The target is an acetyltransferase family protein from Eubacteriales.

Target sequence: MEYFKNGSLNDLEELQKISQTAYVEAFSDLLNKDDVKEYIMSKYSLDNLKKEFEDMTNHFLLFYVGDKAVGYIKYILKLNSLEIDRLYMLKSYKAMGVGTKFMNKVEYFAKLNEKNALTLGVLEINKPAISFYEKRGFIQYSREAVFIGKTLYPLQLMKKELT

Starting antibody Fv, numbered sequentially along each chain: VH: EVQLVQSGAEVKKPGSSVKVSCKASGYTATFYVYSWVRQAPGQGLEWMGEIVVVYDDAYYAQKFQGRVTITADESTSTAYMELSSLRSEDTAVYYCARKDLKPGEEKHYWGQGTLVTVSS VL: NFMLTQPHSVSESPGKTVTISCTRSSGSIGSNFVQWYQQRPGSAPTTVIYRNSKRPSGVPDRFSGSIDSSSNSASLTISGLKTEDEADYYCQSFDESLFSHVFGGGTKLTVL

This is the structural model for those sequences.
């Protein structure tokens, strides 16, 4: 049985597990391994995830197969836009087209809330994610850098105008 | 401007299915949603589900999950709602509604309703 | 998930003002936009308010919508009541936890 569920404080351990697993699966061969370890232990600590849930602008939507949460999206409602902060799927479940379903739900939700754009940041080295967003109409509008652990990596800022 | 015209009234037996159509006329918006809402005799409005046409994504109320199918055919500008395993309590007027979601405004349209009577 | 609660009926005289409430049971009323629908007897519903307070083209400006976060409710206000305003009125909002739309139970407005 496949279904979506909004995240709650009862989901913190599942969110931690998905986040750390999906990040390692995506980046352990692309980034410095010590940097990845440092990042996932800090960024996805239970304390940090709890703080994110306490910020009412943060929204979490999980995807389940049976009793197992296998992916999620975190998004942030802003005054005129909706920011996609994280989109994670466990590798063995990526072939199910769930990433597209997450994006469709979030875009519909943004339109229901009169938002003018979707925004996100994606590491330049993450070519599959960039291709995914480009196919959905996202366009790079700026470039930044972000620390992952002790190393600075280029980050593309991408936007999709909602019509 | 958009007008929604629904298919005619139907009388169905318990256990059968019904498929109601909703044909839109007028211009085509870029992003629009067809919703299906029913109203049993003397009762209020009950949301059944909707389809976000550009994504071909349907969403259903939990009560109807597994019995309702909502589709749209862009080539004919027609939305459909099919309800299976009909019971007497499914006797209702079934409305289609459409929202066109544009920057800075929404446009809302309602069909005239389709009476479905389920009796033996 | 949440419910939207409306009074079963309200009545008021022609020319006066009526307010119909729509109270959200859990979570904030401000989390998602509220719509209002009018249904005259024997007719399909029509939208009279969307996005809390906006009127579709053709809806008279005597119809207004508002949100009150202290009572966790939305209100439809109809001023200068006319006999043609006699109808059932429904509020509606989106429930993101179920990805579903929720309707209130409806309010019968009688203009006496």
């Amino acid at each position: 049985m496949e279904y979506f569920k909004n995240g709650s404080l009862n989901d913190l351990e599942e969110l931690q597990k998905i986040s750390q697993t999906a990040y390692v699966e995506a980046f352990s061969d692309l980034l410095n391994k010590d940097d990845v370890k440092e990042y996932i232990m800090s960024k996805y600590s239970l304390d940090n995830l709890k703080k994110e849930f306490e910020d009412m602008t943060n929204h979490f939507l999980l995807f389940y197969v049976g009793d197992k949460a296998v992916g999620y999206i975190k998004y942030i409602l802003k005054l005129n836009s909706l920011e996609i902060d994280r989109l994670y799927m466990l590798k063995s479940y990526k072939a199910m087209g769930v990433g597209t379903k997450f994006m469709n739900k979030v875009e519909y939700f943004a339109k229901l809330n009169e938002k003018n754009a979707l925004t996100l940041g994606v590491l330049e080295i993450n070519k599959p994610a960039i291709s995914f967003y480009e196919k959905r109409g996202f366009i790079q509008y700026s470039r930044e850098a972000v620390f992952i652990g002790k190393t600075l990596y280029p980050l593309q800022l991408m936007k999709k105008e909602l019509t | 401007e958009v007008q929604l015209v629904q298919s005619g009234a139907e009388v169905k037996k318990p256990g059968s299915s019904v498929k109601v159509s909703c044909k839109a006329s007028g211009y085509t918006a870029t992003f629009y949603v067809y919703s299906w809402v029913r109203q049993a005799p003397g009762q209020g409005l009950e949301w059944m589900g909707e389809i976000v046409v550009v994504y071909d994504d349907a969403y259903y109320a939990q009560k109807f999950q597994g019995r309702v199918t909502i589709t749209a055919d862009e080539s004919t500008s027609t939305a459909y709602m099919e309800l299976s395993s009909l019971r007497s309590e499914d006797t209702a007027v079934y409305y289609c509604a459409r929202k066109d979601l544009k920057p800075g405004e929404e446009k809302h349209y309602w069909g005239q309703g389709t009476l479905v009577t389920v009796s033996s | 998930n949440f419910m939207l609660t409306q009074p079963h009926s309200v009545s008021e005289s022609p020319g006066k003002t009526v307010t119909i409430s729509c109270t959200r049971s859990s979570g904030s009323i401000g989390s998602n936009f509220v719509q209002w629908y009018q249904q005259r007897p024997g007719s399909a519903p029509t939208t009279v308010i969307y996005r809390n307070s906006k009127r579709p083209s053709g809806v008279p400006d005597r119809f207004s919508g508002s949100i009150d976060s202290s009572s966790n409710s939305a209100s439809l206000t109809i001023s200068g009541l006319k006999t043609e305003d006699e109808a059932d009125y429904y509020c509606q909002s989106f429930d993101e936890s179920l990805f579903s739309h929720v309707f209130g139970g409806g309010t019968k407005l009688t203009v006496l």

All structures and binding changes here are computed predictions, not laboratory measurements.

## Heavy-chain T30V

Is the heavy-chain T30V mutant a better binder than the starting design?

Result: No, it is predicted to be a far poorer binder. T30, in CDR-H1, only grazes target T163, yet with valine the antibody has no reliable placement on the target. Valine replaces a hydroxyl with a methyl, but so faint a contact does not explain the loss.

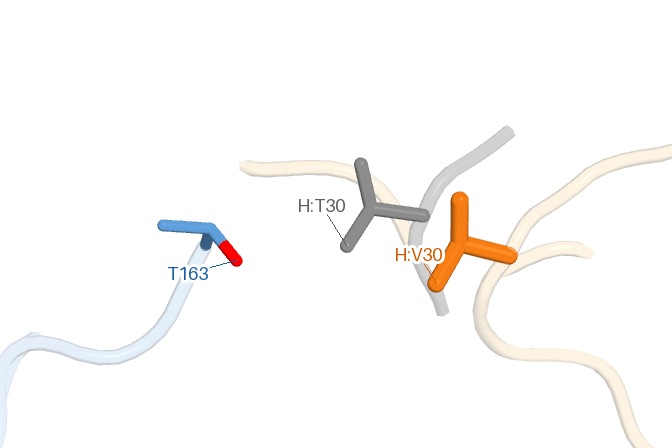
Heavy-chain T30V beside target T163, with the old side chain gray, the new one orange and the target in blue. The close-ups each come from a single predicted structure, whose polar contacts are dashed; the description keeps to bonds found in a majority of the models.

## Light-chain F99Y

Is complex formation favoured or disfavoured by light-chain F99Y?

Result: Strongly disfavoured, in the prediction. F99, in CDR-L3, rests against target K105 and Y108, while the mutant yields no dependable complex. Tyrosine adds only a hydroxyl, which suggests that a polar tip is hard to accommodate here.

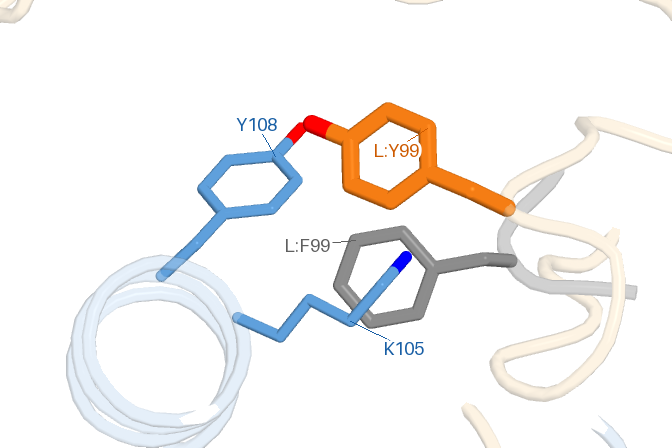
Light-chain F99Y with target K105 and Y108.

## Light-chain R51K

Is light-chain R51K an upgrade for binding?

Result: No, it is a large predicted downgrade. R51, in CDR-L2, lies against target E114 and forms a salt bridge with it. Lysine keeps the charge but leaves the binding arrangement uncertain, so arginine's reach or flat guanidinium group may matter.

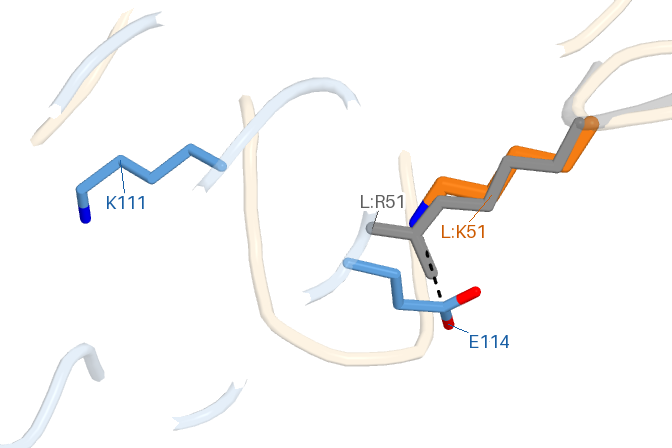
Light-chain R51K with target K111 and E114.

## Light-chain F33R

Would light-chain F33R be expected to raise or lower binding?

Result: It is expected to lower it. F33, in CDR-L1, covers target L112, N113 and E114, where a helix gives way to a loop. The mutant cannot be placed reliably. Despite the nearby glutamate, a flexible, charged side chain seems a poor substitute for the ring.

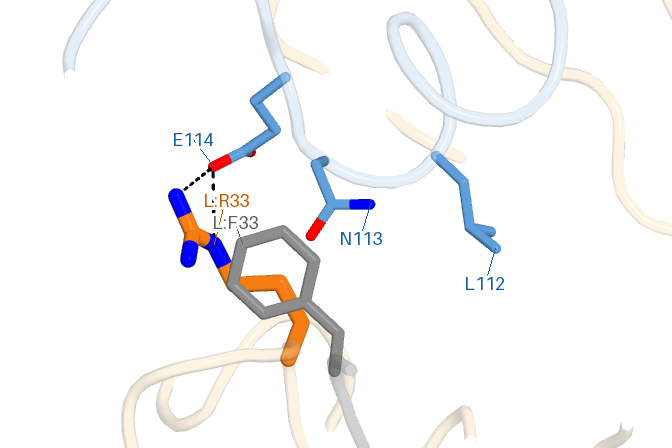
Light-chain F33R with target L112, N113 and E114.

## Light-chain H101V

After the light-chain H101V mutation, does binding go down?

Result: No, predicted binding stays about level. H101, in CDR-L3, just brushes target Y108, and valine makes no lasting contact. A salt bridge appears between heavy-chain D57 and target K105 without evident benefit, and the mutation is not kept.

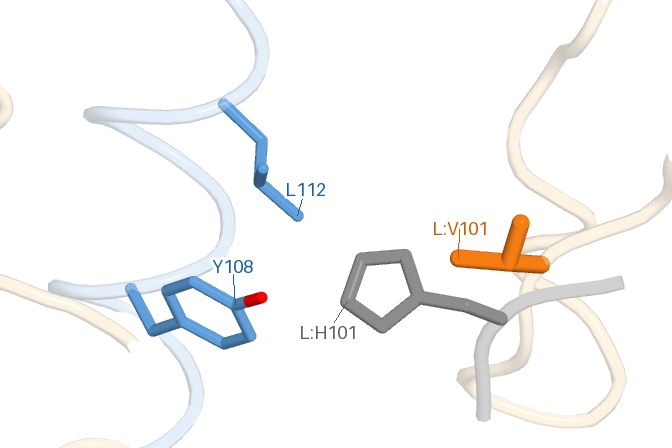
Light-chain H101V with target Y108 and L112.

## Heavy-chain F31Q

Is the heavy-chain F31Q mutant going to bind the target worse?

Result: Yes, far worse, according to the prediction. F31, in CDR-H1, presses against target Y108 and K111. With glutamine no trustworthy complex emerges, probably because a polar amide cannot replace the ring's broad nonpolar face.

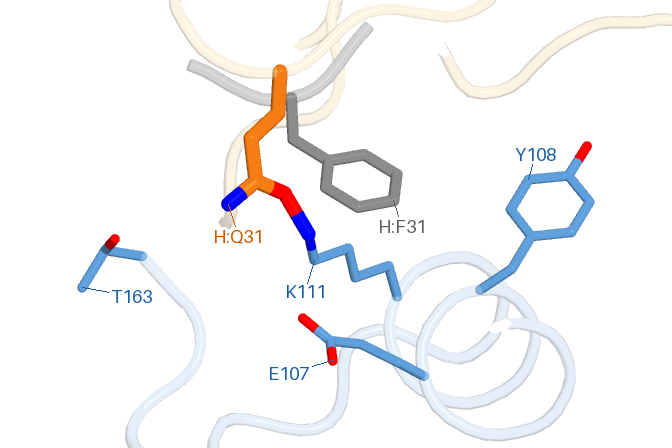
Heavy-chain F31Q with target E107, Y108, K111 and T163.

## Heavy-chain L101V

Is the heavy-chain L101V mutant a better binder than the best design so far?

Result: No, it is modelled as a much poorer binder, and the starting design stays. L101, in CDR-H3, leans on target Y108. The shorter valine gives no settled binding arrangement, perhaps because it cannot reach that ring.

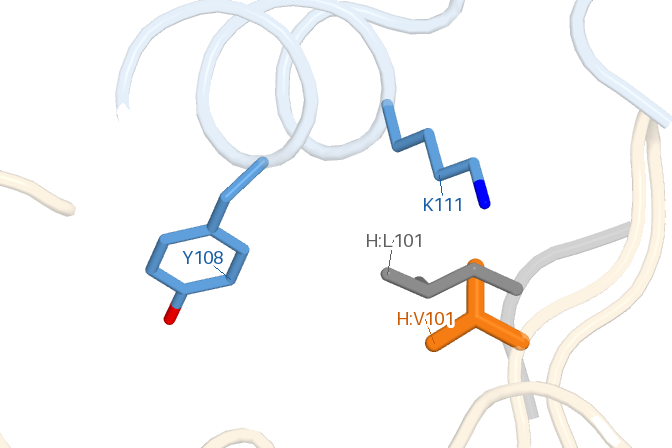
Heavy-chain L101V with target Y108 and K111.

## Heavy-chain L101F

Is complex formation favoured or disfavoured by heavy-chain L101F?

Result: Strongly favoured, in the prediction. Leucine contacts target Y108, whereas phenylalanine lies against both Y108 and K111. Together with the valine result, this suggests a space beside the helix that a larger, flat side chain fills better. L101F is carried forward.

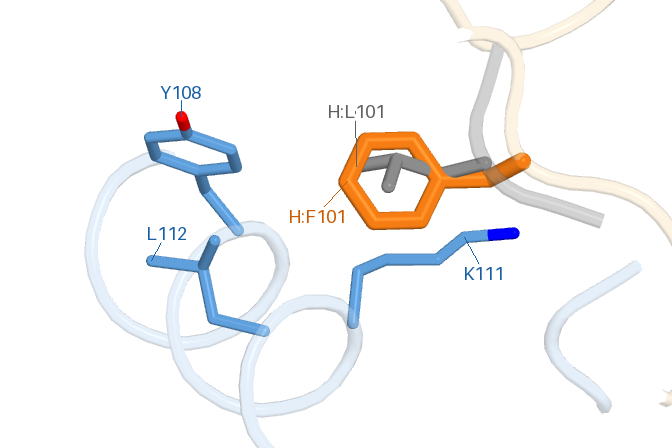
Heavy-chain L101F with target Y108, K111 and L112.

## Heavy-chain F31L

Is heavy-chain F31L an upgrade over the best design so far?

Result: No, it is a steep predicted downgrade. Without the ring that meets target Y108 and K111, the antibody's placement is again uncertain. Both leucine and glutamine fare badly, so this position appears to need aromatic size and shape as well as hydrophobicity.

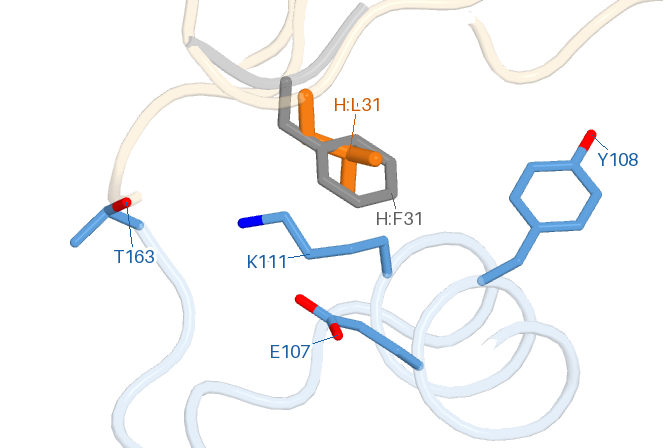
Heavy-chain F31L with target E107, Y108, K111 and T163.

## Light-chain F99I

Would light-chain F99I be expected to raise or lower binding?

Result: Neither; expected binding is about unchanged, so F99 stays. Isoleucine trades contact with target K105 and Y108 for F109, which light-chain E96 stops touching. Heavy-chain D57 exchanges its hydrogen bond to target N104 for a salt bridge with K105. Nonpolar character may matter more than a ring here, although tyrosine was tested before heavy-chain L101F was added.

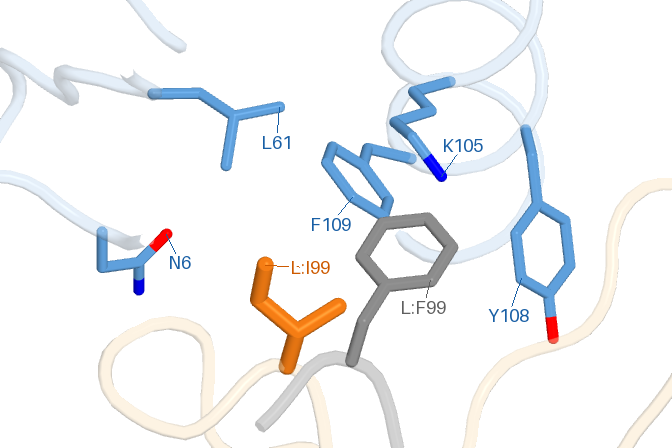
Light-chain F99I with target K105, Y108 and F109.

## Light-chain S97L

After the light-chain S97L mutation, does binding go down?

Result: No, computed binding holds roughly level, and serine stays. Either residue at this CDR-L3 position makes a backbone hydrogen bond to target N6. Leucine also nestles against N6, and light-chain F33 gains contact with target L112, but the added packing seems to contribute little.

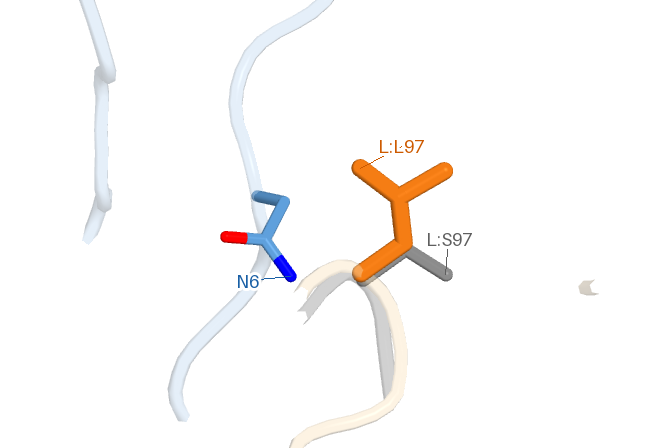
Light-chain S97L with target N6.

## Heavy-chain D57L

Is the heavy-chain D57L mutant going to bind the target worse?

Result: Yes, it is predicted to bind far worse. D57, in CDR-H2, hydrogen-bonds to target N104, while the mutant has no convincing bound structure. Leucine's side chain offers neither charge nor hydrogen bonding, which probably suits this polar patch poorly.

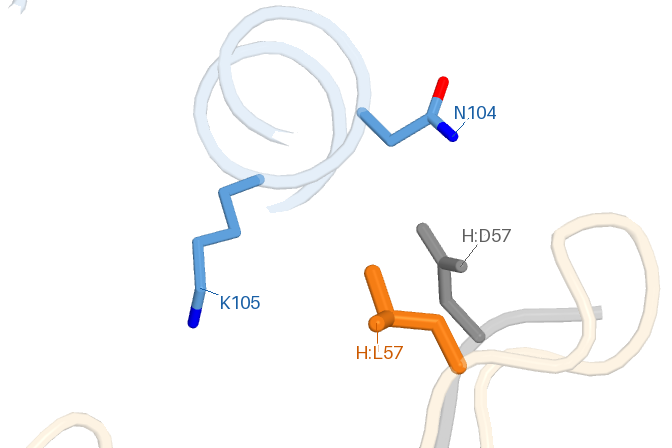
Heavy-chain D57L with target N104 and K105.

## Heavy-chain D57E

Is the heavy-chain D57E mutant a better binder than the best design so far?

Result: Yes, it is predicted to be the better binder. Glutamate keeps the hydrogen bond to target N104 and adds a salt bridge with target K101. Unlike leucine it preserves the carboxylate, and its extra methylene likely brings the lysine within reach. D57E is carried forward alongside heavy-chain L101F.

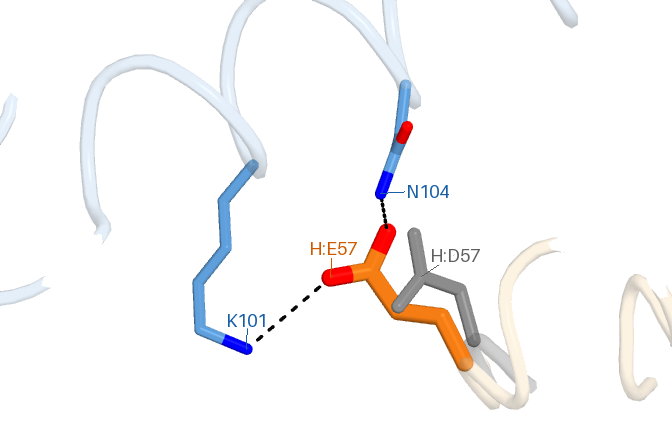
Heavy-chain D57E with target K101 and N104.

## Light-chain N32S

Is complex formation favoured or disfavoured by light-chain N32S?

Result: Neither; modelled formation is essentially unaffected, so N32 stays. This CDR-L1 residue only skims target F109 and N113, and serine holds no consistent contact. Light-chain E96 loses its backbone hydrogen bond to target N6 but gains packing against H59 and a hydrogen bond to Y75, changes that may offset each other.

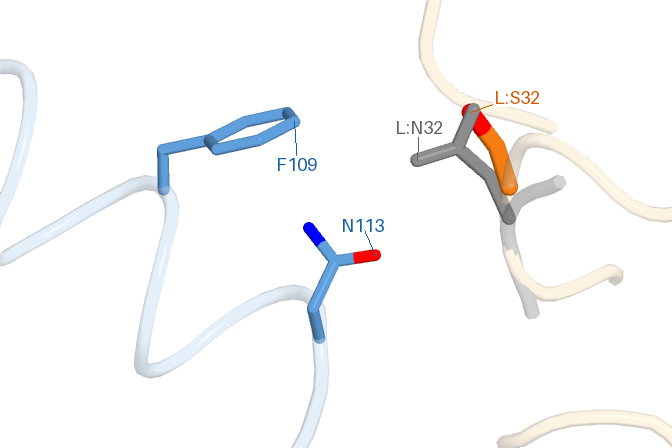
Light-chain N32S with target F109 and N113.

## Heavy-chain V52W

Is heavy-chain V52W an upgrade over the best design so far?

Result: No, it is a large predicted downgrade. V52, in CDR-H2, sits against target Y108, and with tryptophan the complex is poorly defined. The bulky indole probably crowds a tyrosine already surrounded by antibody side chains.

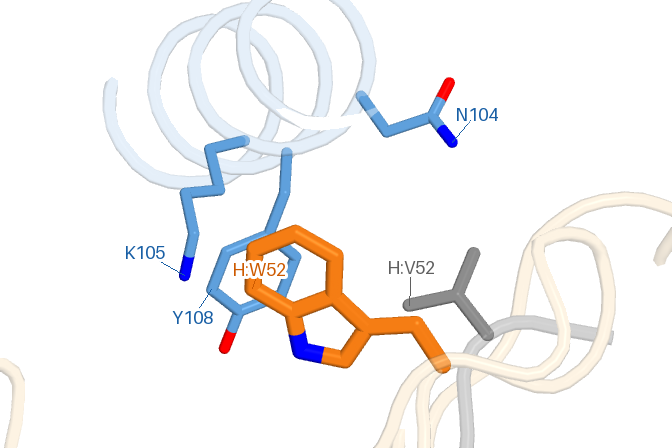
Heavy-chain V52W with target N104, K105 and Y108.

## Which design ranks highest?

The overall best carries heavy-chain D57E/L101F and an unchanged light chain. It is predicted to bind far better than the starting design, with a confidently modelled interface.

Final sequence: VH: EVQLVQSGAEVKKPGSSVKVSCKASGYTATFYVYSWVRQAPGQGLEWMGEIVVVYDEAYYAQKFQGRVTITADESTSTAYMELSSLRSEDTAVYYCARKDFKPGEEKHYWGQGTLVTVSS VL: NFMLTQPHSVSESPGKTVTISCTRSSGSIGSNFVQWYQQRPGSAPTTVIYRNSKRPSGVPDRFSGSIDSSSNSASLTISGLKTEDEADYYCQSFDESLFSHVFGGGTKLTVL

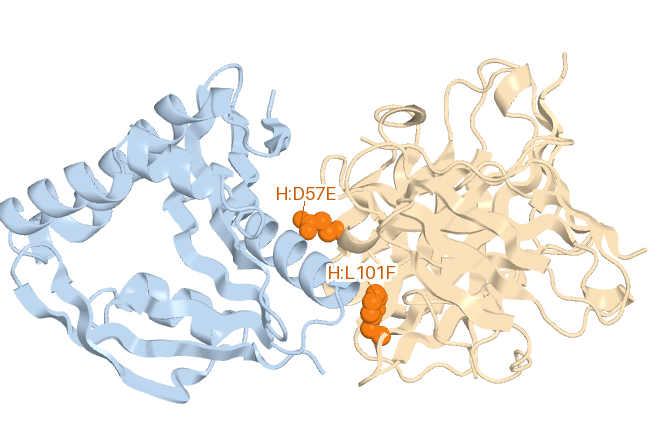
The whole final complex, with the target pale blue, the antibody pale orange and the heavy-chain D57E/L101F side chains as orange spheres.

## What does this target want from a binder?

The predictions favour enclosing Y108 on the target's helix. Phenylalanines at heavy-chain 31 and 101 span target Y108 and K111, while compact heavy-chain V52 fits alongside. Heavy-chain V33, E50 and Y59 also contact Y108, with E50 adding a hydrogen bond, though none of these is varied. Light-chain 99 appears to need a nonpolar side chain, either phenylalanine or isoleucine.

On either side of this core, the predictions favour complementary charges with enough reach. Heavy-chain E57 meets target K101 and N104, and light-chain R51 and K54 pair with target E114. Light-chain F33 covers the end of the helix.

They disfavour smaller, nonaromatic residues at heavy-chain 31 and 101, tryptophan at heavy-chain 52, leucine at heavy-chain 57 and arginine at light-chain 33. Even seemingly conservative mutations, namely heavy-chain T30V, light-chain R51K and light-chain F99Y, carry large predicted costs.